Binder design against phospholipase D

The target is phospholipase D from Paracoccaceae, possibly a single domain of it, and the binder is a 73-residue minibinder.

Target sequence: MADPVFGVTDAGAALVPDETYGDVARGMIGRARGCCLATLFIVDLDPAGDTDLRVDGLVQEMAAAAWRGVDARLIVGGSRVNGDILDMARLARARARSLGLPCRMVATTEQISNHSKVLVADGVTLLGSHNWSHGALTGQRQDSVAITSAAFAAYQLSRFAAQWATAGAEGFDVPD

Starting binder sequence: GPENITLDQLAEIIEKLKEHLKDDPKGQKILAKAEKKLAKKRKKGSNPLGVVLRLDYRFPNDPKVKEILKEYS

Predicted starting complex, target first:
Amino acid sequence: MADPVFGVTDAGAALVPDETYGDVARGMIGRARGCCLATLFIVDLDPAGDTDLRVDGLVQEMAAAAWRGVDARLIVGGSRVNGDILDMARLARARARSLGLPCRMVATTEQISNHSKVLVADGVTLLGSHNWSHGALTGQRQDSVAITSAAFAAYQLSRFAAQWATAGAEGFDVPD
Amino acid sequence: GPENITLDQLAEIIEKLKEHLKDDPKGQKILAKAEKKLAKKRKKGSNPLGVVLRLDYRFPNDPKVKEILKEYS
């Protein structure tokens, strides 16, 4: 087994199971003072043609952080082969931008998927199984962990920066 | 913003876009889908935000579409 690429000691770790994610994520975003950066595979704003207020609420909270002067940015995953995932990502990006939240899409080919589900707010990283979707925020069994560590957050910020740069590069972004 | 657009206003937007895009078969197909979604939303009492946002990004290079949408935003 290969050694991990990055590790920390003395990090705080808190389990964020099931429907508790929404309140935890909203609280993290609301308390952010320096940065609030999210990479999400799925942000399902309009399931079955009706806006999901829990999902939209998270996007609005990030936009509010941006208006407070926090470095708030959103990366949404997309798909060059699954039209439903692509439409979902386009809608989320359009919504974020309409609120003043910078947002880019990294839609991958069949061979590569941006399947991450990570929110970093200052020194806290929330990662795990939760997409920003109705099911994940209500009744599905999901697990995420909130890691309190400046070093871990800094590592995640560097990963976000690389993805953000790629999302802006010609040939990787999906046009509107 | 676009979250304040009502179902009746979306119907008005679609009628204006039908006239503007009357000679654009691809545009008319997009508008037909928007009308179908509007009818579903009227039946449920749902908000039209998703339809409005889609109309905006499906016509990225048409300044008249942007003007019409901005008129209601």

All structures here are computed, and each verdict rests on a predicted interface score instead of a measured affinity.

1. The starting design is the first template, the best design so far against which a variant is judged. In its second helix, Lys41 hydrogen-bonds to the backbone of target Gly49. What does changing lysine 41 to asparagine do? Prediction: The replacement is expected to be harmless. Asn41 makes the same hydrogen bond, which may explain the tie, although binder Asn47 loses its bond to target Thr51. The template keeps lysine.

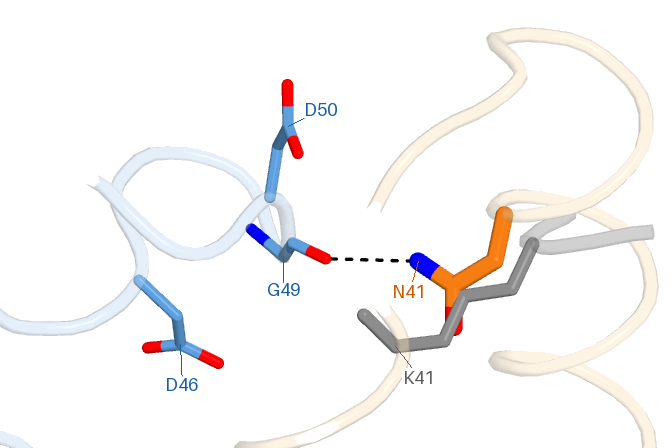
Lysine 41 to asparagine beside target Asp46, Gly49 and Asp50, with the old side chain gray, the new one orange and target residues blue. Throughout, dashed lines are the polar contacts of just the one model drawn; the description keeps to bonds found in a majority of the models.

2. Leu53, in the binder's third helix, rests against Leu91 and Arg95 of a target helix. How does leucine 53 to histidine fare? Prediction: The variant is inferior by the score and is set aside. It has no reliable docked position, so its contacts are unknown. A polar ring probably suits the greasy surface of Leu91 and the Arg95 stem less well than leucine does.

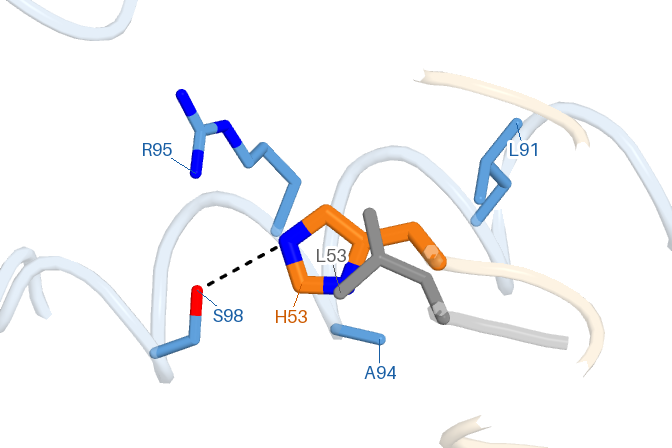
Leucine 53 to histidine, with target Leu91, Ala94, Arg95 and Ser98.

3. With binder Leu53 still against target Leu91 and Arg95, what follows from leucine 53 to glutamine? Prediction: This is predicted to weaken binding, and leucine stays. The placement of the binder becomes uncertain. Glutamine is flexible and close to leucine in size, so the likely problem is its amide, which is costly to bury without hydrogen-bond partners.

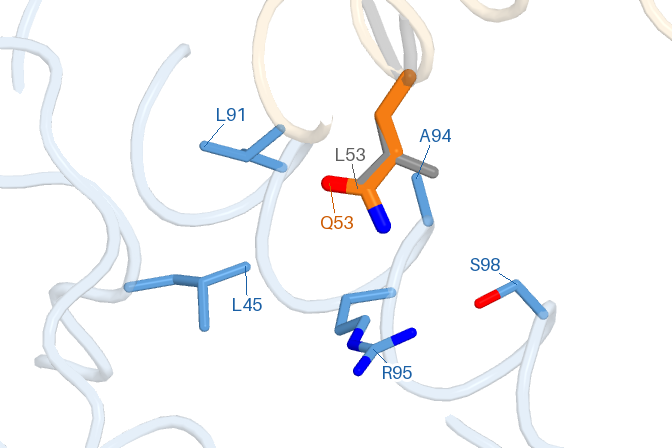
Leucine 53 to glutamine, laid onto the earlier design's pose, with target Leu45, Leu91, Ala94, Arg95 and Ser98.

4. Lys40, in the binder's second helix, has no lasting contact with the target. What is the effect of lysine 40 to valine? Prediction: The score is essentially unchanged, as is the template. Val40 does not engage the target either, so this position seems to contribute little to the interface.

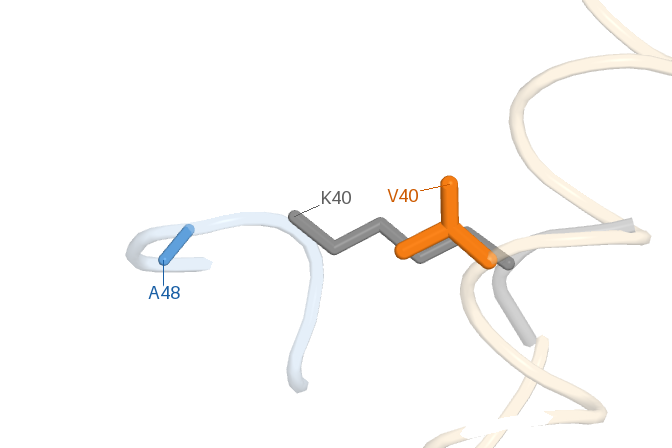
Lysine 40 to valine, with target Ala48.

5. Arg58, in the binder's third helix, forms a salt bridge with target Asp87 but also lies near the like charge of target Arg90. How does arginine 58 to leucine compare? Prediction: It is expected neither to help nor to hurt, and it is not adopted. Leu58 makes no persistent contact. The lost attraction and the relieved repulsion may cancel, or both may be minor.

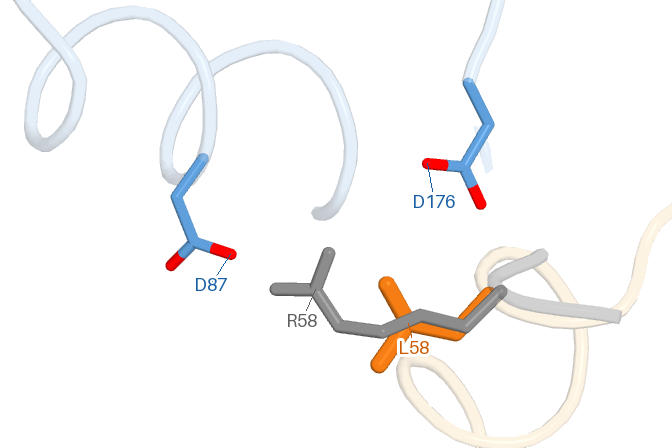
Arginine 58 to leucine, with target Asp87 and Asp176.

6. Binder Leu53 touches both the nonpolar Leu91 and the positively charged Arg95 of the target. What happens with leucine 53 to aspartate? Prediction: The replacement is predicted to be harmful and is dropped. No dependable binding arrangement emerges. Aspartate could in principle pair with arginine, but losing the hydrophobic contact and stripping water from a carboxylate probably cost more than such a pair would repay.

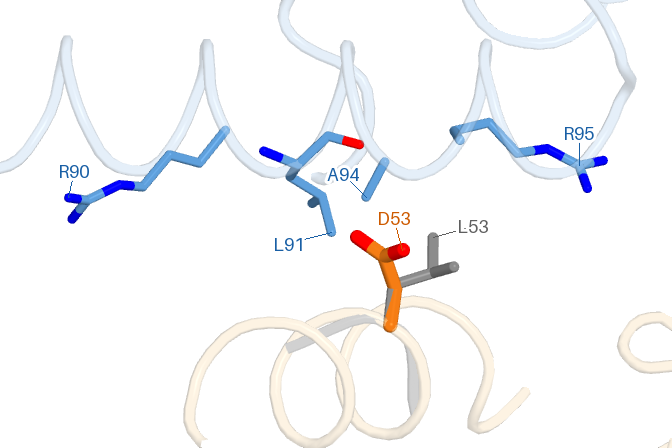
Leucine 53 to aspartate, laid onto the earlier design's pose, with target Arg90, Leu91, Ala94 and Arg95.

7. Glu3, in a loop at the binder's N-terminus, forms a salt bridge with target Arg95. What comes of glutamate 3 to leucine? Prediction: It is expected to hurt, so glutamate remains. The variant cannot be placed on the target with confidence. Leucine has no charge to offer Arg95, which suggests that this salt bridge helps hold the binder in position.

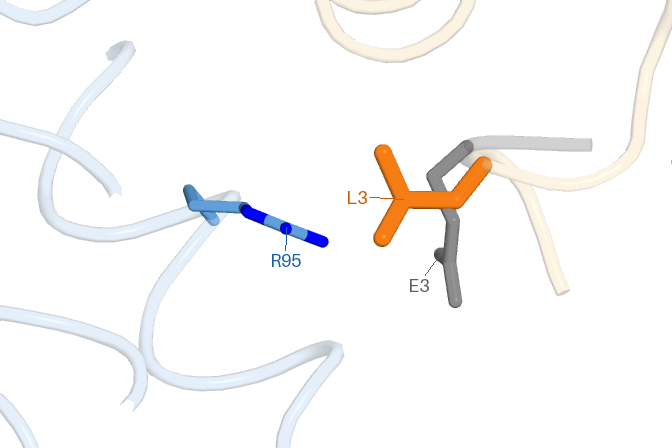
Glutamate 3 to leucine, with target Arg95.

8. Binder Lys41 reaches the backbone of Gly49 in a target loop. How does lysine 41 to threonine perform? Prediction: By the score it is inferior to the template, which stands. Its docking is too uncertain to yield contacts. Because asparagine is tolerated, lost charge alone is an unlikely explanation. Threonine may be too short to reach Gly49, and its branching near the backbone is less suited to a helix.

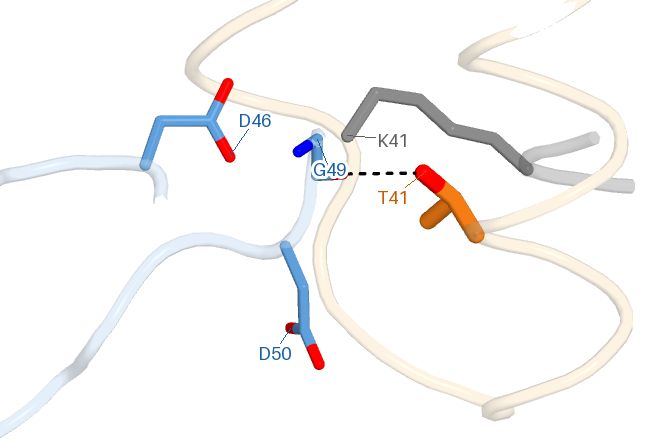
Lysine 41 to threonine, with target Asp46, Gly49 and Asp50.

9. Pro60, in a loop after the binder's third helix, only grazes target Asp176. What does proline 60 to tyrosine do? Prediction: Weaker binding is predicted, and the variant is discarded. It settles into no trustworthy pose, so contacts cannot explain the result. One possibility is that a bulky, uncharged ring fits poorly beside the aspartate.

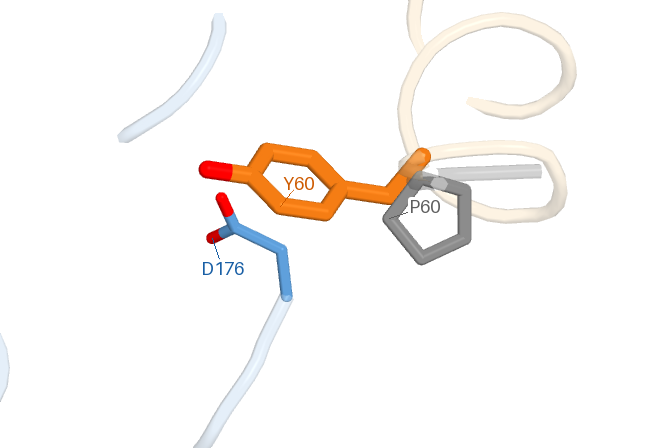
Proline 60 to tyrosine, laid onto the earlier design's pose, with target Asp176.

10. Binder Lys41 bonds to the Gly49 backbone in a target loop that also carries Asp46 and Asp50. What is the result of lysine 41 to arginine? Prediction: This replacement is predicted to strengthen binding, and the variant becomes the template. Arg41 keeps the hydrogen bond, lies against Gly49 and adds a salt bridge with Asp46. Binder Asn47 also trades its bond to target Thr51 for a backbone bond to Asp50. The broad guanidinium group probably helps by serving a carboxylate and a backbone carbonyl at once.

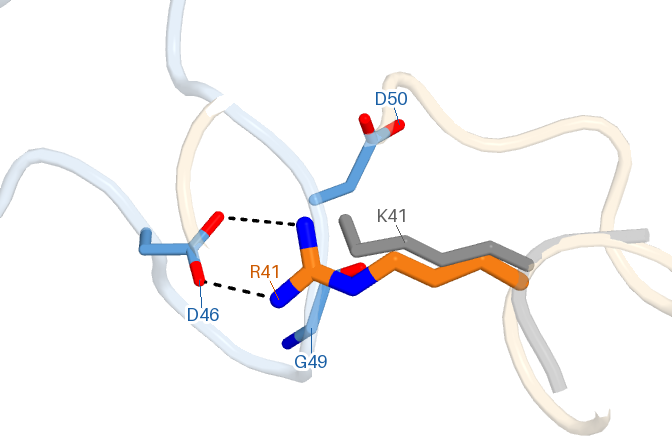
Lysine 41 to arginine, with target Asp46, Gly49 and Asp50.

11. In the template carrying Arg41, binder Pro60 has no consistent contact with the target. How does proline 60 to lysine fare? Prediction: The variant is far superior by the score and takes over as the template. Lys60 itself only brushes target Asp176, but contacts shift elsewhere. Binder Lys37 gains a salt bridge with target Asp46. Arg41 leaves Gly49 for the backbone of Asp46 and a contact with Ala48, while binder Lys44 loses its bond to the Ala48 backbone. Added positive charge near an acidic surface may favor this arrangement, though the light touch at Asp176 hardly explains so large a gain.

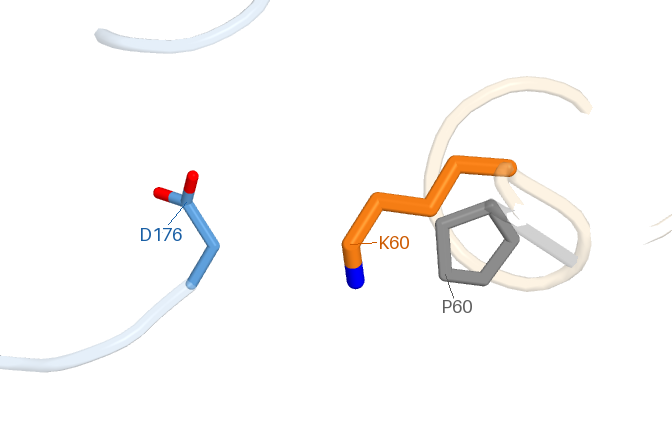
Proline 60 to lysine, with the old binder laid onto the new pose and target Asp176 drawn.

12. Binder Leu53 now nestles among target Leu45, Leu91 and Arg95. What follows from leucine 53 to tyrosine? Prediction: It is expected to hurt greatly, and leucine is retained. No credible docked arrangement is found. Tyrosine offers plenty of nonpolar surface, but its long ring and hydroxyl probably do not fit. Together with histidine, glutamine and aspartate, it points to a site that needs a compact, nonpolar side chain.

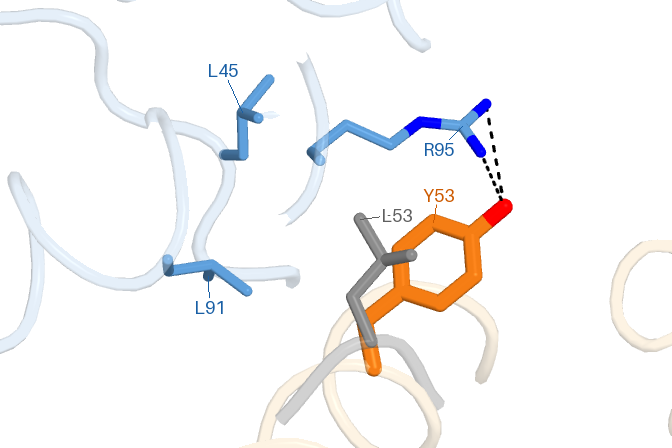
Leucine 53 to tyrosine, with target Leu45, Leu91 and Arg95.

13. Asn47, in the binder loop before the third helix, makes a backbone-to-backbone hydrogen bond with target Asp50 and touches the target's own Leu53. What is the effect of asparagine 47 to threonine? Prediction: The replacement is predicted to be harmless, with no gain to carry forward. Thr47 preserves both interactions and also touches target Thr51. A bond between backbones needs no particular side chain, which may be why another small polar residue serves equally well.

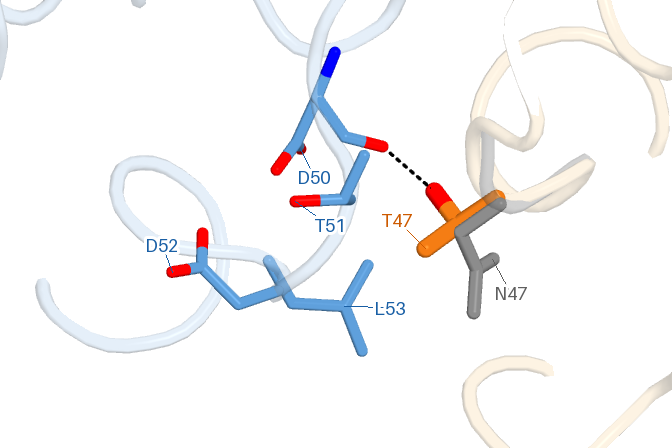
Asparagine 47 to threonine, with target Asp50, Thr51, Asp52 and Leu53.

14. Starting again from binder Asn47, bonded to target Asp50 and touching target Leu53, how does asparagine 47 to histidine compare? Prediction: It is predicted to be helpful, and this variant is the new template. The backbone bond moves to target Thr51, and His47 lies against target Asp52 and Leu53. Binder Lys37 adds packing and a backbone bond at target Asp46. Arg41 shifts its backbone bond from Asp46 to Pro47, and both it and Lys44 lose contact with target Ala48. The larger ring may cover more of the target loop, though the neighboring adjustments could also contribute.

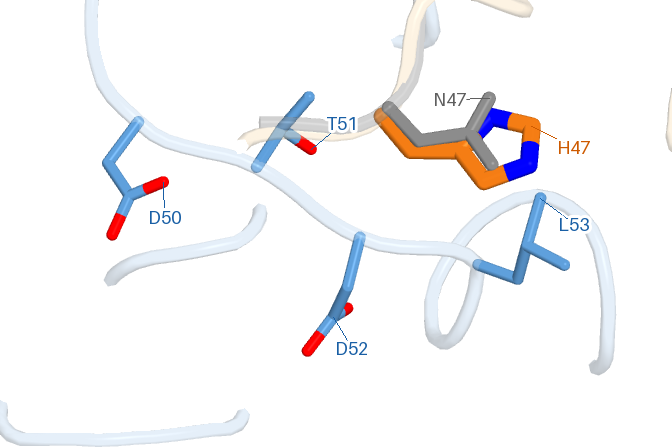
Asparagine 47 to histidine, with target Asp50, Thr51, Asp52 and Leu53.

15. Binder Lys60 now rests against target Asp176. What happens with lysine 60 to methionine? Prediction: This is predicted to weaken binding, so lysine stays. Met60 touches target Pro175 instead. Binder Lys37 loses its packing and backbone bond at target Asp46, Arg41 moves its backbone bond from Pro47 back to Asp46, and His47 gains one with Asp50. Methionine is long and flexible like lysine but neutral, so this result and the one for tyrosine suggest that positive charge matters here.

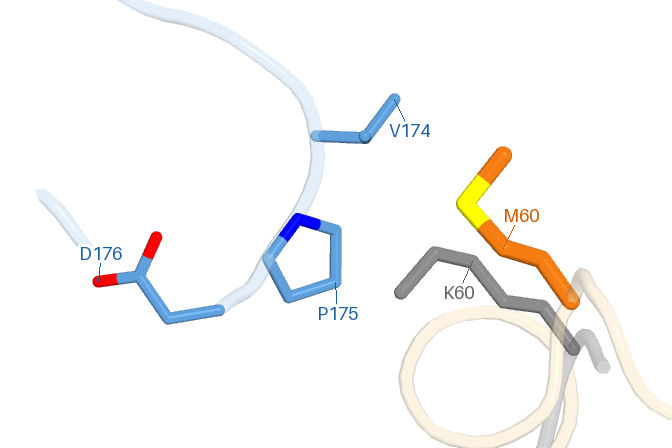
Lysine 60 to methionine, with target Val174, Pro175 and Asp176.

16. Ser46, in a binder loop, touches target Asp50 and hydrogen-bonds both to it and to the backbone of Thr51. What does serine 46 to glutamate do? Prediction: The two designs are about level by the score, and serine is kept. Glu46 contacts target Gly49 instead and bonds to its backbone, while binder His47 gains a backbone bond with Asp50. Binder Arg41 loses its bond to Gly49, and Lys37 loses its packing and backbone bond at target Asp46. The gains and losses appear to balance.

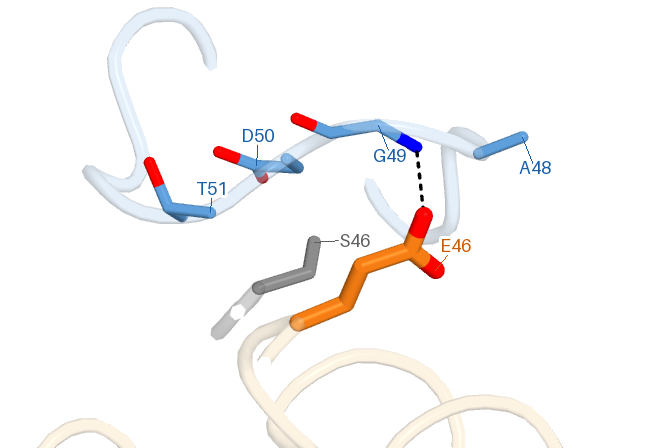
Serine 46 to glutamate, with target Ala48, Gly49, Asp50 and Thr51.

17. Binder Arg58 still forms its salt bridge with target Asp87. What comes of arginine 58 to glutamate? Prediction: No real change in binding is expected, and the template stands. Glu58 has no stable contact with the target. Since both leucine and a reversed charge are tolerated, this bridge seems dispensable, perhaps because binder Arg54 also pairs with Asp87.

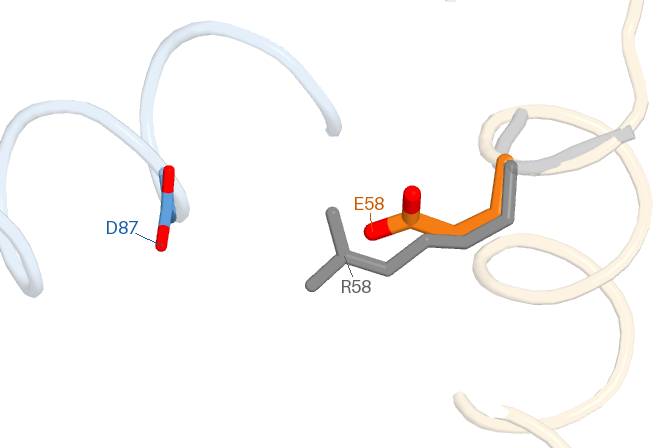
Arginine 58 to glutamate, with target Asp87.

18. Binder Arg41 forms a salt bridge with target Asp46 and hydrogen-bonds to the backbones of Pro47 and Gly49. How does arginine 41 to glutamate perform? Prediction: The variant is far inferior by the score and is rejected. Glu41 loses those interactions and puts a negative charge near Asp46. Binder Lys37 no longer lies against Asp46, Ser46 exchanges its bonds with target Asp50 and Thr51 for Gly49, and His47 gains a backbone bond with Asp50. Repulsion and the loss of a hydrogen-bond donor are the likely causes.

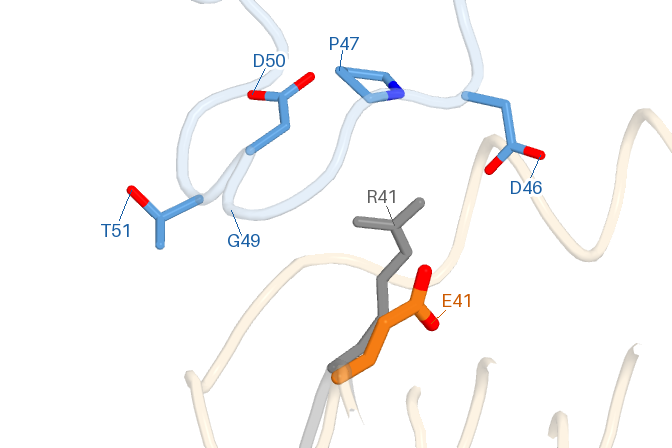
Arginine 41 to glutamate, with target Asp46, Pro47, Gly49, Asp50 and Thr51.

The best design overall is variant 14, which combines lysine 41 to arginine, proline 60 to lysine and asparagine 47 to histidine. It is far superior to the starting design by the score, and its interface is predicted with confidence.

Final binder sequence: GPENITLDQLAEIIEKLKEHLKDDPKGQKILAKAEKKLAKRRKKGSHPLGVVLRLDYRFKNDPKVKEILKEYS

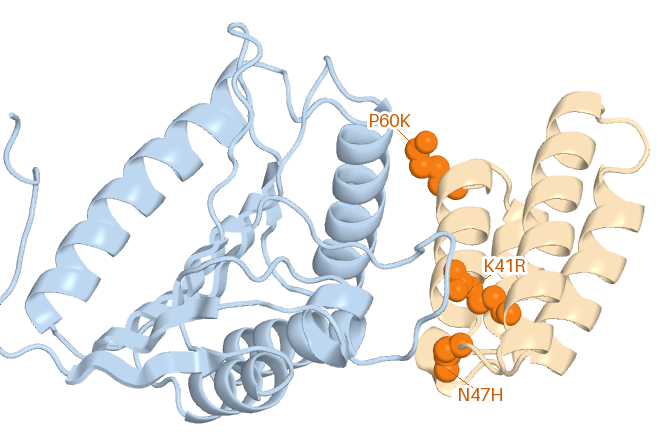
The whole final complex, with the target pale blue, the binder pale orange and the side chains that differ from the start shown as orange spheres.

The predictions favor a binder that brings positive charge and hydrogen-bond donors to the target's acidic loop around Asp46. Arginine is the best residue tried at binder position 41, and Lys37 and Arg54 also pair with Asp46, though neither is varied. Histidine is preferred at binder position 47, along target Thr51, Asp52 and Leu53, and lysine at position 60, near target Asp176.

On the target's helical surface, the predictions favor leucine at binder position 53, against Leu91, Arg95 and the nearby Leu45, with glutamate at position 3 to pair with Arg95. Binder Tyr57 covers target Arg90 and Ala94, but its importance is untested. Binder positions 40, 46 and 58 tolerate the replacements tried.

The choices predicted to be harmful are polar, charged or bulky aromatic side chains at binder position 53, glutamate or threonine at 41, leucine at 3, and tyrosine or methionine at 60.